# Editing a minibinder against a helix-turn-helix transcriptional regulator from Eubacteriales

Target sequence: MFPHIRSLREDRDLTQQQLADYLHISQATYSRYENGEMNIPNLTLKRLALFYNVSIDYLLEEEEDKT

Starting minibinder: PSEAKRKELAEIARQEIKEKAQEILEKSEVLRNSKKPKRFYRWVNESAKNIVKKANKTDDLEELLELLSFVKHNLRLVEKRVEKLRAAQ

The predicted pose of the binder on its target:
């Protein structure tokens, strides 16, 4: 699980669908990225970093319960 | 397109980015004192300013087109929030 990706979205009161629309993917695919169920493509990470104005490293920080 | 055409398109994109960012700042003003979207208001305003800064630092057409897509998306988010706020009044 990528806690910063989730918290950045929730703190801004944004839906997963709104992020999916920005990224041009399905909401289901976005949900899998956010939950750590799929590897996030490099282009997607760059777009999220731009969207939230954070570093890619910050987006990829995980909690230990992920594995 | 030629290098001259790419520079022309890049400048057009940069101007559109600035115009859309200004619209974000103006339209979001009604959200400033809203209870729920306080972090949304702050983020979208900071983002609009940062997008303009990034647009002024690059002449690359592909980067500018990506920034333009981003600012258009954020403007739509602001417009939806303003619509929601006004409908609740």
């Amino acid at each position: 699980m990528f806690p910063h990706i989730r918290s950045l979205r929730e703190d801004r009161d944004l839906t997963q669908q709104q992020l999916a629309d920005y990224l041009h993917i399905s909401q289901a695919t976005y949900s899998r990225y956010e939950n750590g169920e799929m590897n996030i493509p490099n282009l997607t990470l760059k777009r999220l970093a731009l969207f939230y104005n954070v570093s890619i490293d910050y987006l990829l920080e995980e909690e230990e319960d992920k594995t | 397109p030629s290098e001259a055409k790419r520079k022309e398109l890049a400048e057009i994109a940069r101007q559109e980015i600035k115009e859309k960012a200004q619209e974000i700042l103006e339209k979001s003003e009604v959200l400033r004192n809203s209870k729920k979207p306080k972090r949304f208001y702050r983020w979208v305003n900071e983002s609009a300013k940062n997008i303009v800064k990034k647009a002024n630092k690059t002449d690359d057409l592909e980067e500018l087109l990506e920034l333009l897509s981003f600012v258009k998306h954020n403007l739509r988010l602001v417009e939806k929030r303003v619509e929601k706020l006004r409908a609740a009044q």

All structures and binding changes described here were predicted by computation, and none was confirmed by measurement.

## Phe40→Leu and Leu67→Lys

The first variant combined Phe40→Leu in the binder's second helix with Leu67→Lys in its third, and it scored below the starting design, which remained the parent. The edits removed an aromatic ring and put a charge in place of a hydrophobic side chain. Neither design could be placed reliably on the target, so contacts could not explain the difference.

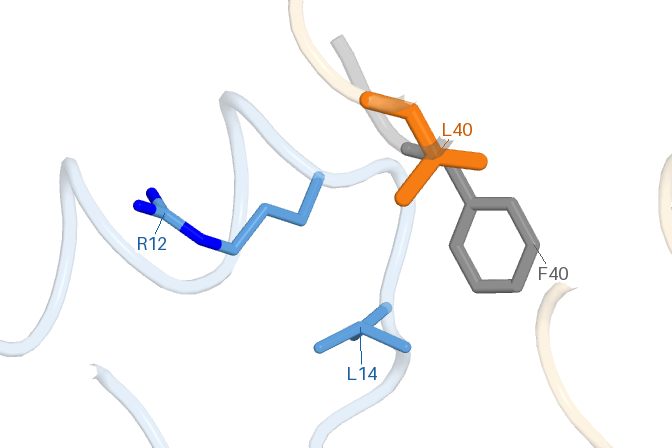
Binder edit Phe40→Leu with target Arg12 and Leu14; in the close-ups, the old side chain is gray, the new one orange and the target's residues blue. Each close-up shows one of several predicted models, with close polar atoms joined by dashes; a bond that most other predictions lack is treated as absent in the text.

## Glu66→Lys and Leu77→Trp

Pairing Glu66→Lys with Leu77→Trp was computed to be unfavorable. One edit reversed a charge on the binder's third helix, and the other added a bulky ring system farther along it. The binding mode stayed uncertain, and the effects of the two could not be separated.

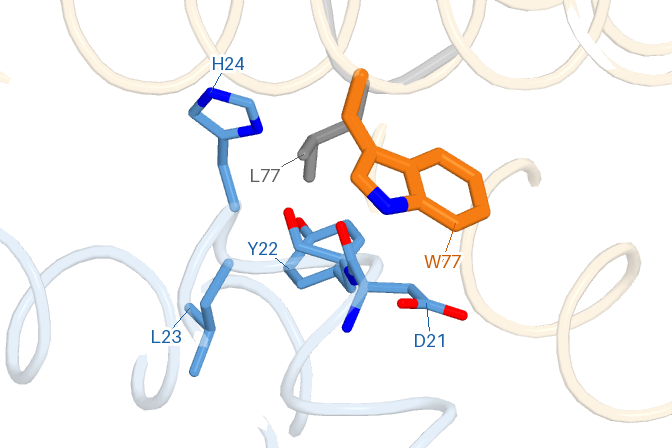
Binder edit Leu77→Trp with target Asp21, Tyr22, Leu23 and His24, the old binder overlaid on the new pose.

## Phe70→Tyr

With Phe70→Tyr, predicted affinity was lower than the parent's. Tyrosine kept the large ring at this position in the binder's third helix and added a hydroxyl at its tip. That extra polar group brought no well-defined complex.

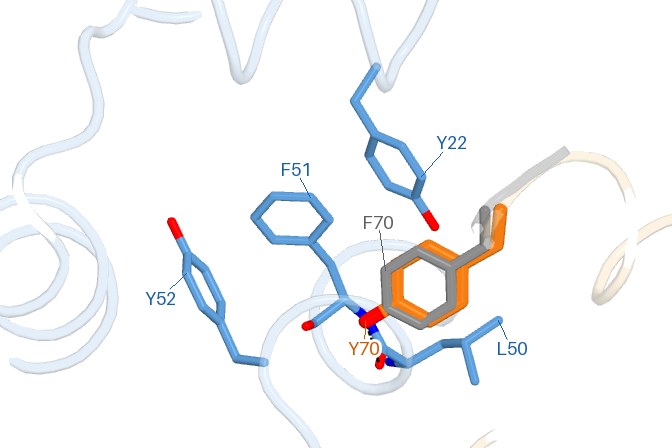
Binder edit Phe70→Tyr with target Tyr22, Leu50, Phe51 and Tyr52.

## Phe40→Met

Phe40→Met was expected to reduce affinity. Methionine preserved the hydrophobic character of this binder position while trading a rigid ring for a flexible chain. With no dependable model of the interface, the cause remained open.

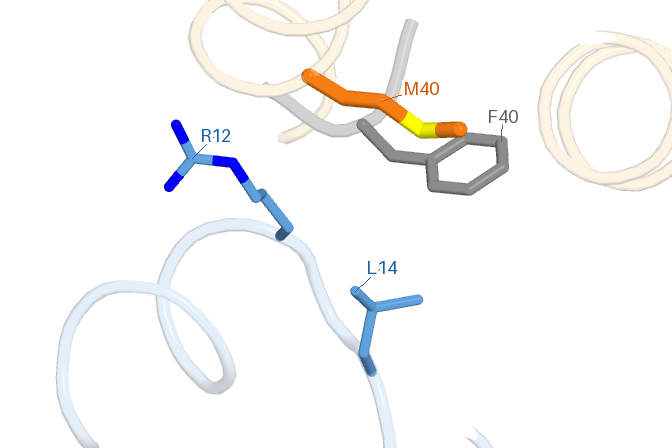
Binder edit Phe40→Met with target Arg12 and Leu14.

## Phe40→Tyr and Asn74→Asp

The variant carrying Phe40→Tyr and Asn74→Asp scored below the parent. It gained a hydroxyl on the binder's second helix and a negative charge on the third, but its placement remained unresolved. Leucine, methionine and tyrosine at position 40 had all appeared in lower-scoring variants, though only methionine was tested alone.

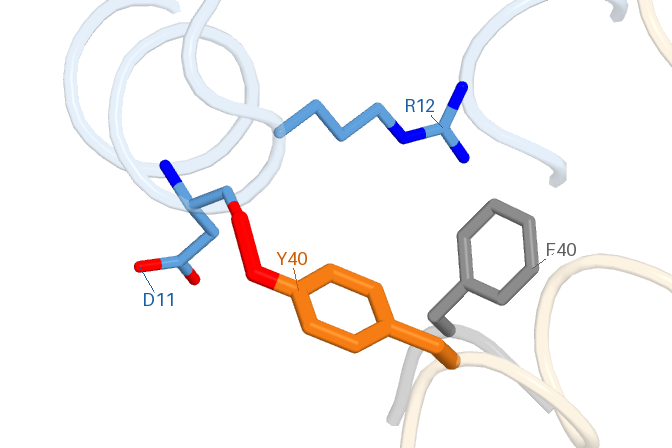
Binder edit Phe40→Tyr with target Asp11 and Arg12, the old binder overlaid on the new pose.

## Arg39→Pro and Phe70→Lys

Together, Arg39→Pro and Phe70→Lys were predicted to be damaging. Proline can disturb a helix, here the binder's second, and lysine put a long, charged side chain where a ring had been. Either could have contributed, and there were no trustworthy contacts to decide between them.

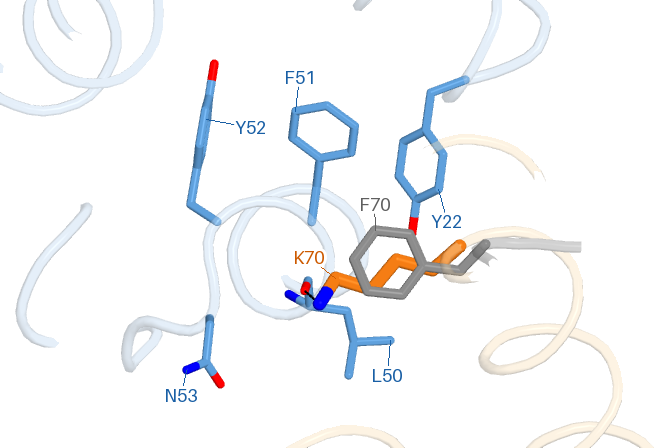
Binder edit Phe70→Lys with target Tyr22, Leu50, Phe51, Tyr52 and Asn53.

## Leu77→Asp

Leu77→Asp was computed to be unfavorable. Aspartate is short, charged and less suited to a helix than leucine. Losing hydrophobic surface on the binder's third helix may have mattered, although the complex was too uncertain to show how.

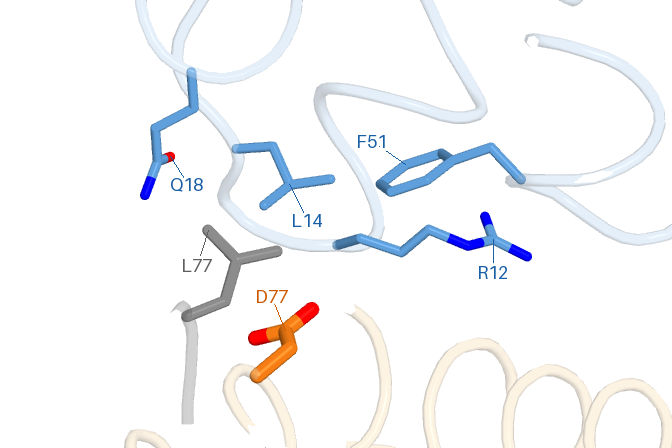
Binder edit Leu77→Asp with target Arg12, Leu14, Gln18 and Phe51.

## Leu77→Ile

Leu77→Ile was predicted to be tolerated, scoring about level with the parent, and was not kept. Isoleucine matches leucine in size and hydrophobicity. The contrast with aspartate suggested that binder position 77 preferred a nonpolar side chain, though the binding mode was still undefined.

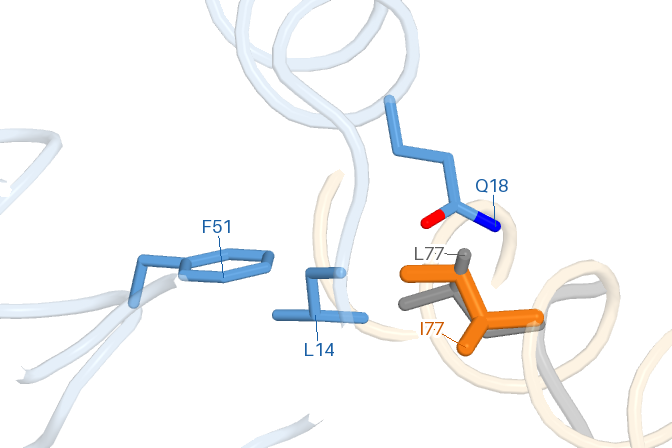
Binder edit Leu77→Ile with target Leu14, Gln18 and Phe51.

## Glu66→Arg

Predicted affinity was lower with Glu66→Arg. Like the earlier lysine, arginine reversed the charge at this binder position, this time with no accompanying edit. A positive charge seemed unwelcome here, but no reliable contacts supported that inference. The starting design was still the parent.

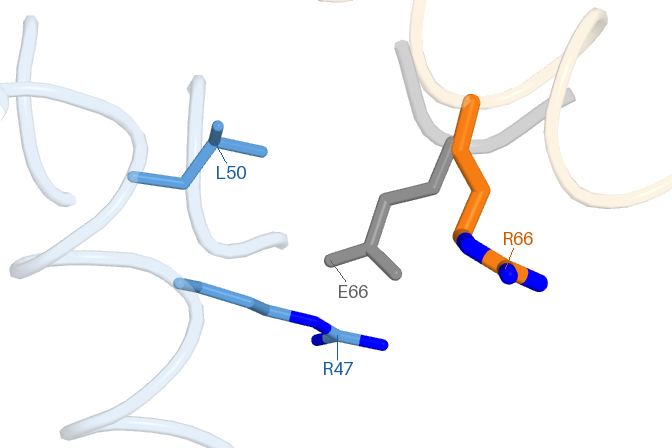
Binder edit Glu66→Arg with target Arg47 and Leu50.

## Phe70→Thr

Phe70→Thr was expected to enhance affinity greatly, and the variant became the new parent. Where the binder had lacked any clear placement, it now settled onto the target. Its Thr70 formed a hydrogen bond with target Tyr22 and nestled against both that residue and Leu50.

Threonine offers a hydroxyl and a methyl group close to the backbone, a good match for a partly polar, partly greasy surface. Phenylalanine, tyrosine and lysine are all much larger, so a plausible reading is that a compact residue let the third helix approach the target closely.

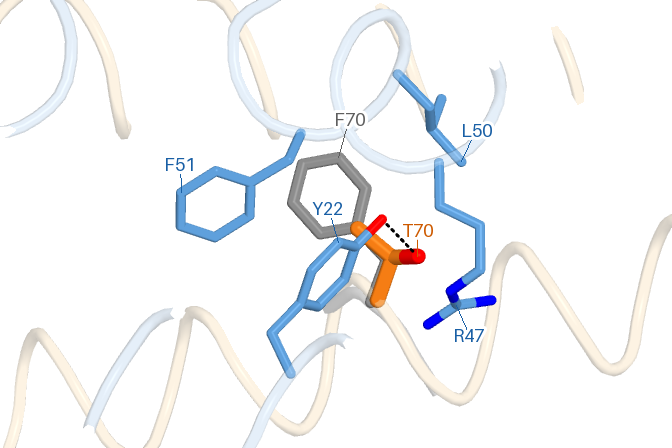
Binder edit Phe70→Thr with target Tyr22, Arg47, Leu50 and Phe51.

## Glu62→Asp and Ser69→Asn

The combination of Glu62→Asp and Ser69→Asn scored above the parent, and both edits were carried forward. On the binder's third helix, Ser69 had only grazed target His24 and Arg47, whereas the longer Asn69 made a hydrogen bond to His24. Neither glutamate nor aspartate at binder position 62 held a lasting contact with the target. The new bond was a possible source of the gain, but neither edit was tested alone.

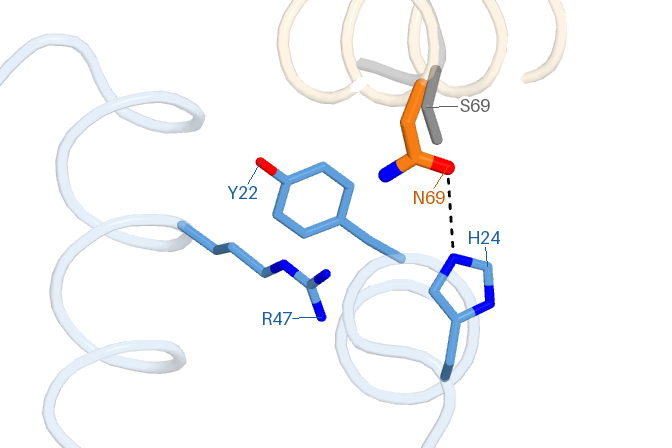
Binder edit Ser69→Asn with target Tyr22, His24 and Arg47.

## Asn69→Gln and Leu77→Glu

Asn69→Gln with Leu77→Glu was predicted to be severely damaging. Binder Gln69 preserved the hydrogen bond to target His24. Binder Leu77, however, had rested against target Leu14, Gln18 and Phe51, and Glu77 retained only Gln18, to which it formed a hydrogen bond.

Elsewhere, binder Lys54 gained a hydrogen bond to target Asn53, but binder Trp43, His73 and Arg81 lost theirs to the backbone of target Phe51, Gln18 and Arg12, respectively. A charge beside a hydrophobic patch may have unsettled the wider interface. That would agree with the aspartate result, although Gln69 could have shared the blame.

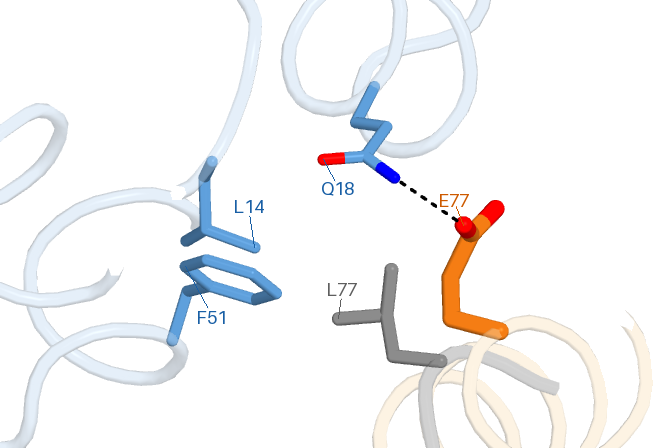
Binder edit Leu77→Glu with target Leu14, Gln18 and Phe51.

## His73→Leu

Predicted affinity was far lower with His73→Leu. In the parent, His73 on the binder's third helix had lain against target Tyr22 and Phe51 and formed a hydrogen bond to the backbone of Gln18. With leucine, the binder no longer had a credible position on the target. Hydrophobicity alone was evidently not enough, perhaps because a branched side chain fitted these aromatic neighbors less well than a flat ring.

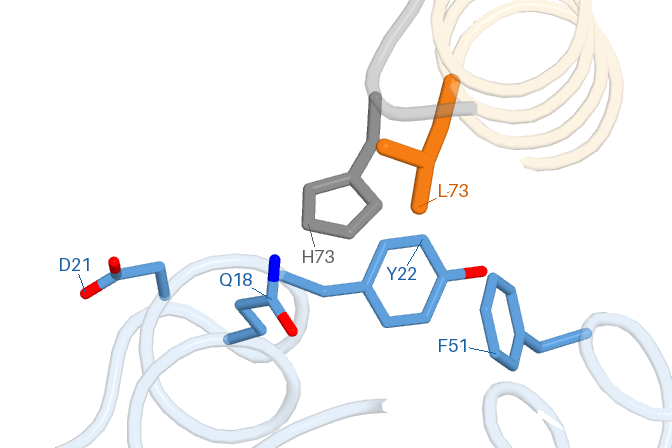
Binder edit His73→Leu with target Gln18, Asp21, Tyr22 and Phe51.

## Lys36→Arg and Ser47→Met

Lys36→Arg and Ser47→Met were jointly computed to be unfavorable. Position 36, in a binder loop, made no persistent target contact with either side chain. On the binder's second helix, Met47 merely brushed target Phe51, as serine had, so its extra bulk bought little. Binder Asn74 also came into contact with Phe51. These small changes did not account for the decline.

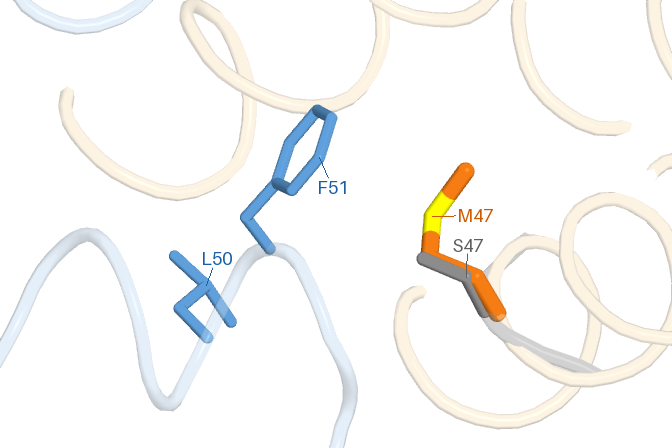
Binder edit Ser47→Met with target Leu50 and Phe51.

## Glu66→Gln

Glu66→Gln left predicted affinity essentially unchanged, and the parent was retained. Binder Glu66 had formed a salt bridge with target Arg47, and the similarly shaped but neutral glutamine still leaned against that arginine. The negative charge therefore appeared dispensable. Repulsion from Arg47 could explain why a positive charge here had fared poorly, though those earlier variants had no settled binding mode.

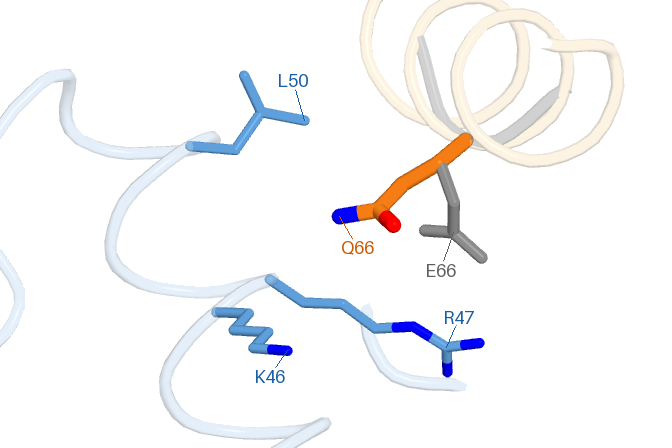
Binder edit Glu66→Gln with target Lys46, Arg47 and Leu50.

## Ser47→His and Glu66→Pro

The variant with Ser47→His and Glu66→Pro scored far below the parent. Where binder Ser47 had only skimmed target Phe51, His47 made hydrogen bonds to the backbone of Leu50 and Phe51 and sat against Asn53. Meanwhile, binder Pro66 gave up the salt bridge to target Arg47 and made just a glancing contact with Leu50, and binder Lys54 lost its hold on that same leucine.

Since glutamine had been tolerated, the missing salt bridge was unlikely to be the whole story. Proline may have distorted the third helix, or histidine may have crowded the interface despite its new bonds.

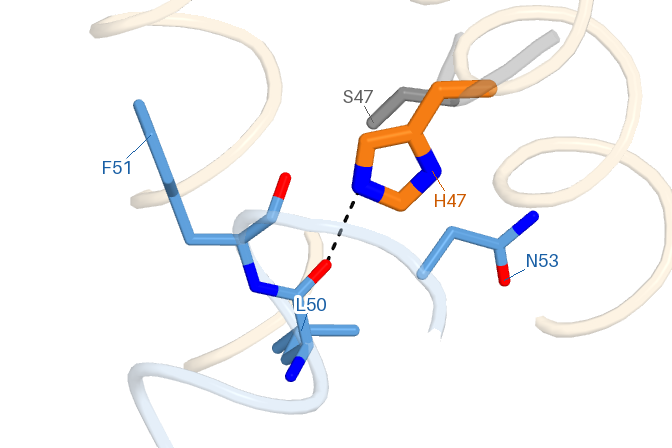
Binder edit Ser47→His with target Leu50, Phe51 and Asn53.

## His73→Phe

His73→Phe was predicted to be advantageous, and this variant took over as the parent. Binder Phe73 kept histidine's contacts with target Tyr22 and Phe51 and also reached Asp21. It gave up the hydrogen bond to the backbone of target Gln18, and the bond between binder Asn69 and target His24 disappeared too.

A gain despite those losses suggested that ring packing mattered more here than either bond. Histidine and phenylalanine both present a flat aromatic face, which the much lower-scoring leucine lacks.

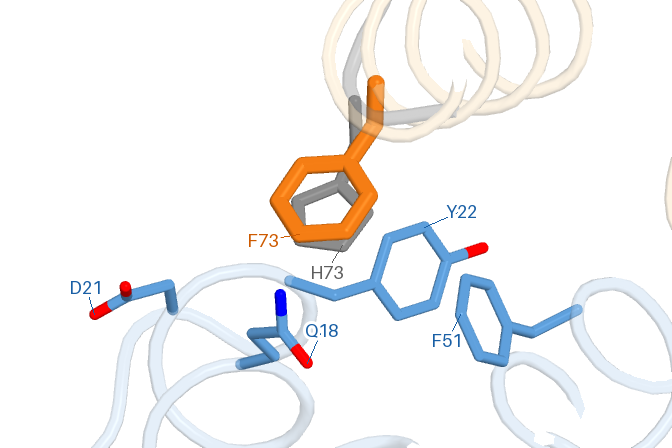
Binder edit His73→Phe with target Gln18, Asp21, Tyr22 and Phe51.

## Arg42→Lys

Arg42→Lys was computed to be roughly neutral and was not adopted. The edit conserved a positive charge on the binder's second helix, and neither side chain engaged the target consistently, which fitted the lack of change.

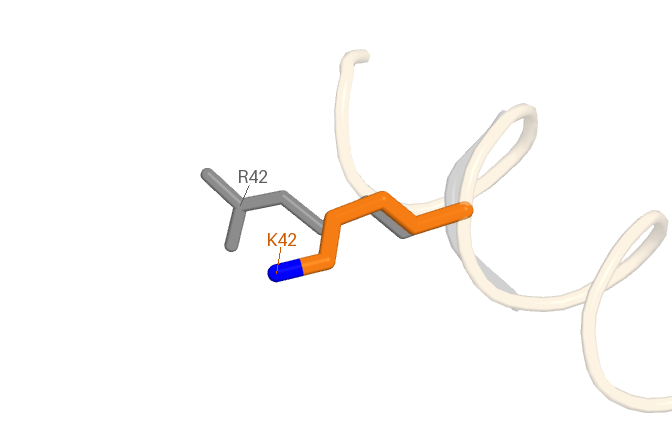
Binder edit Arg42→Lys, with no target residue near enough to be drawn.

## The final design and what the target favors

The best design carried Glu62→Asp, Ser69→Asn, Phe70→Thr and His73→Phe. It scored far above the starting minibinder, and its interface was predicted with confidence.

Final sequence: PSEAKRKELAEIARQEIKEKAQEILEKSEVLRNSKKPKRFYRWVNESAKNIVKKANKTDDLDELLELLNTVKFNLRLVEKRVEKLRAAQ

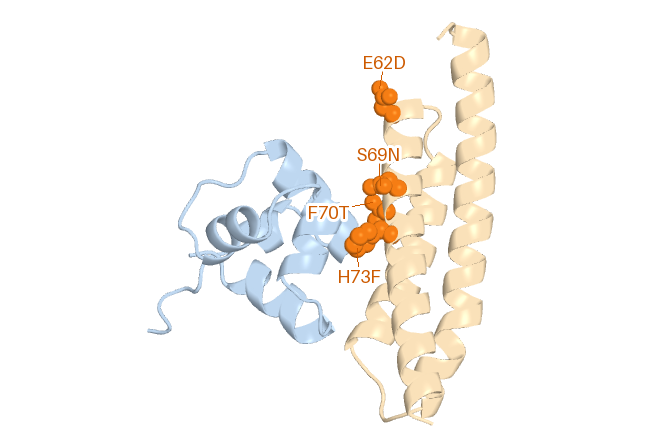
The whole final complex, with the target in pale blue, the binder in pale orange and the side chains that differ from the start as orange spheres.

The predictions favored a binder that covered target Tyr22, Leu50, Phe51 and Leu14 with its third helix. That called for compact threonine at binder position 70, touching Tyr22, Leu50 and Phe51 and hydrogen bonding to Tyr22. Position 73 did best with an aromatic ring against Tyr22 and Phe51. Position 77 suited a medium-sized hydrophobic residue beside Leu14 and Phe51, and position 66 accepted glutamate or glutamine next to target Arg47.

Other modelled contacts completed the interface, though none of these positions was varied alone. Binder Trp43 spanned target Arg12, Leu14, Phe51 and Tyr52 and bonded to the Phe51 backbone, while binder Lys54 and Leu67 met target Leu50. Binder Arg39 lay against target Asp11, binder Asn50 formed a hydrogen bond with target Asn53, and binder Arg81 bonded to the backbone of target Arg12 and Asp13.

The predictions argued against large side chains at binder position 70, leucine at 73, an acid at 77 and a positive charge at 66. Helix prolines and bulkier residues at 47 also looked unpromising, though they appeared only in paired edits. Overall, the computed results favored a close fit to the target's aromatic and hydrophobic surface over additional hydrogen bonds.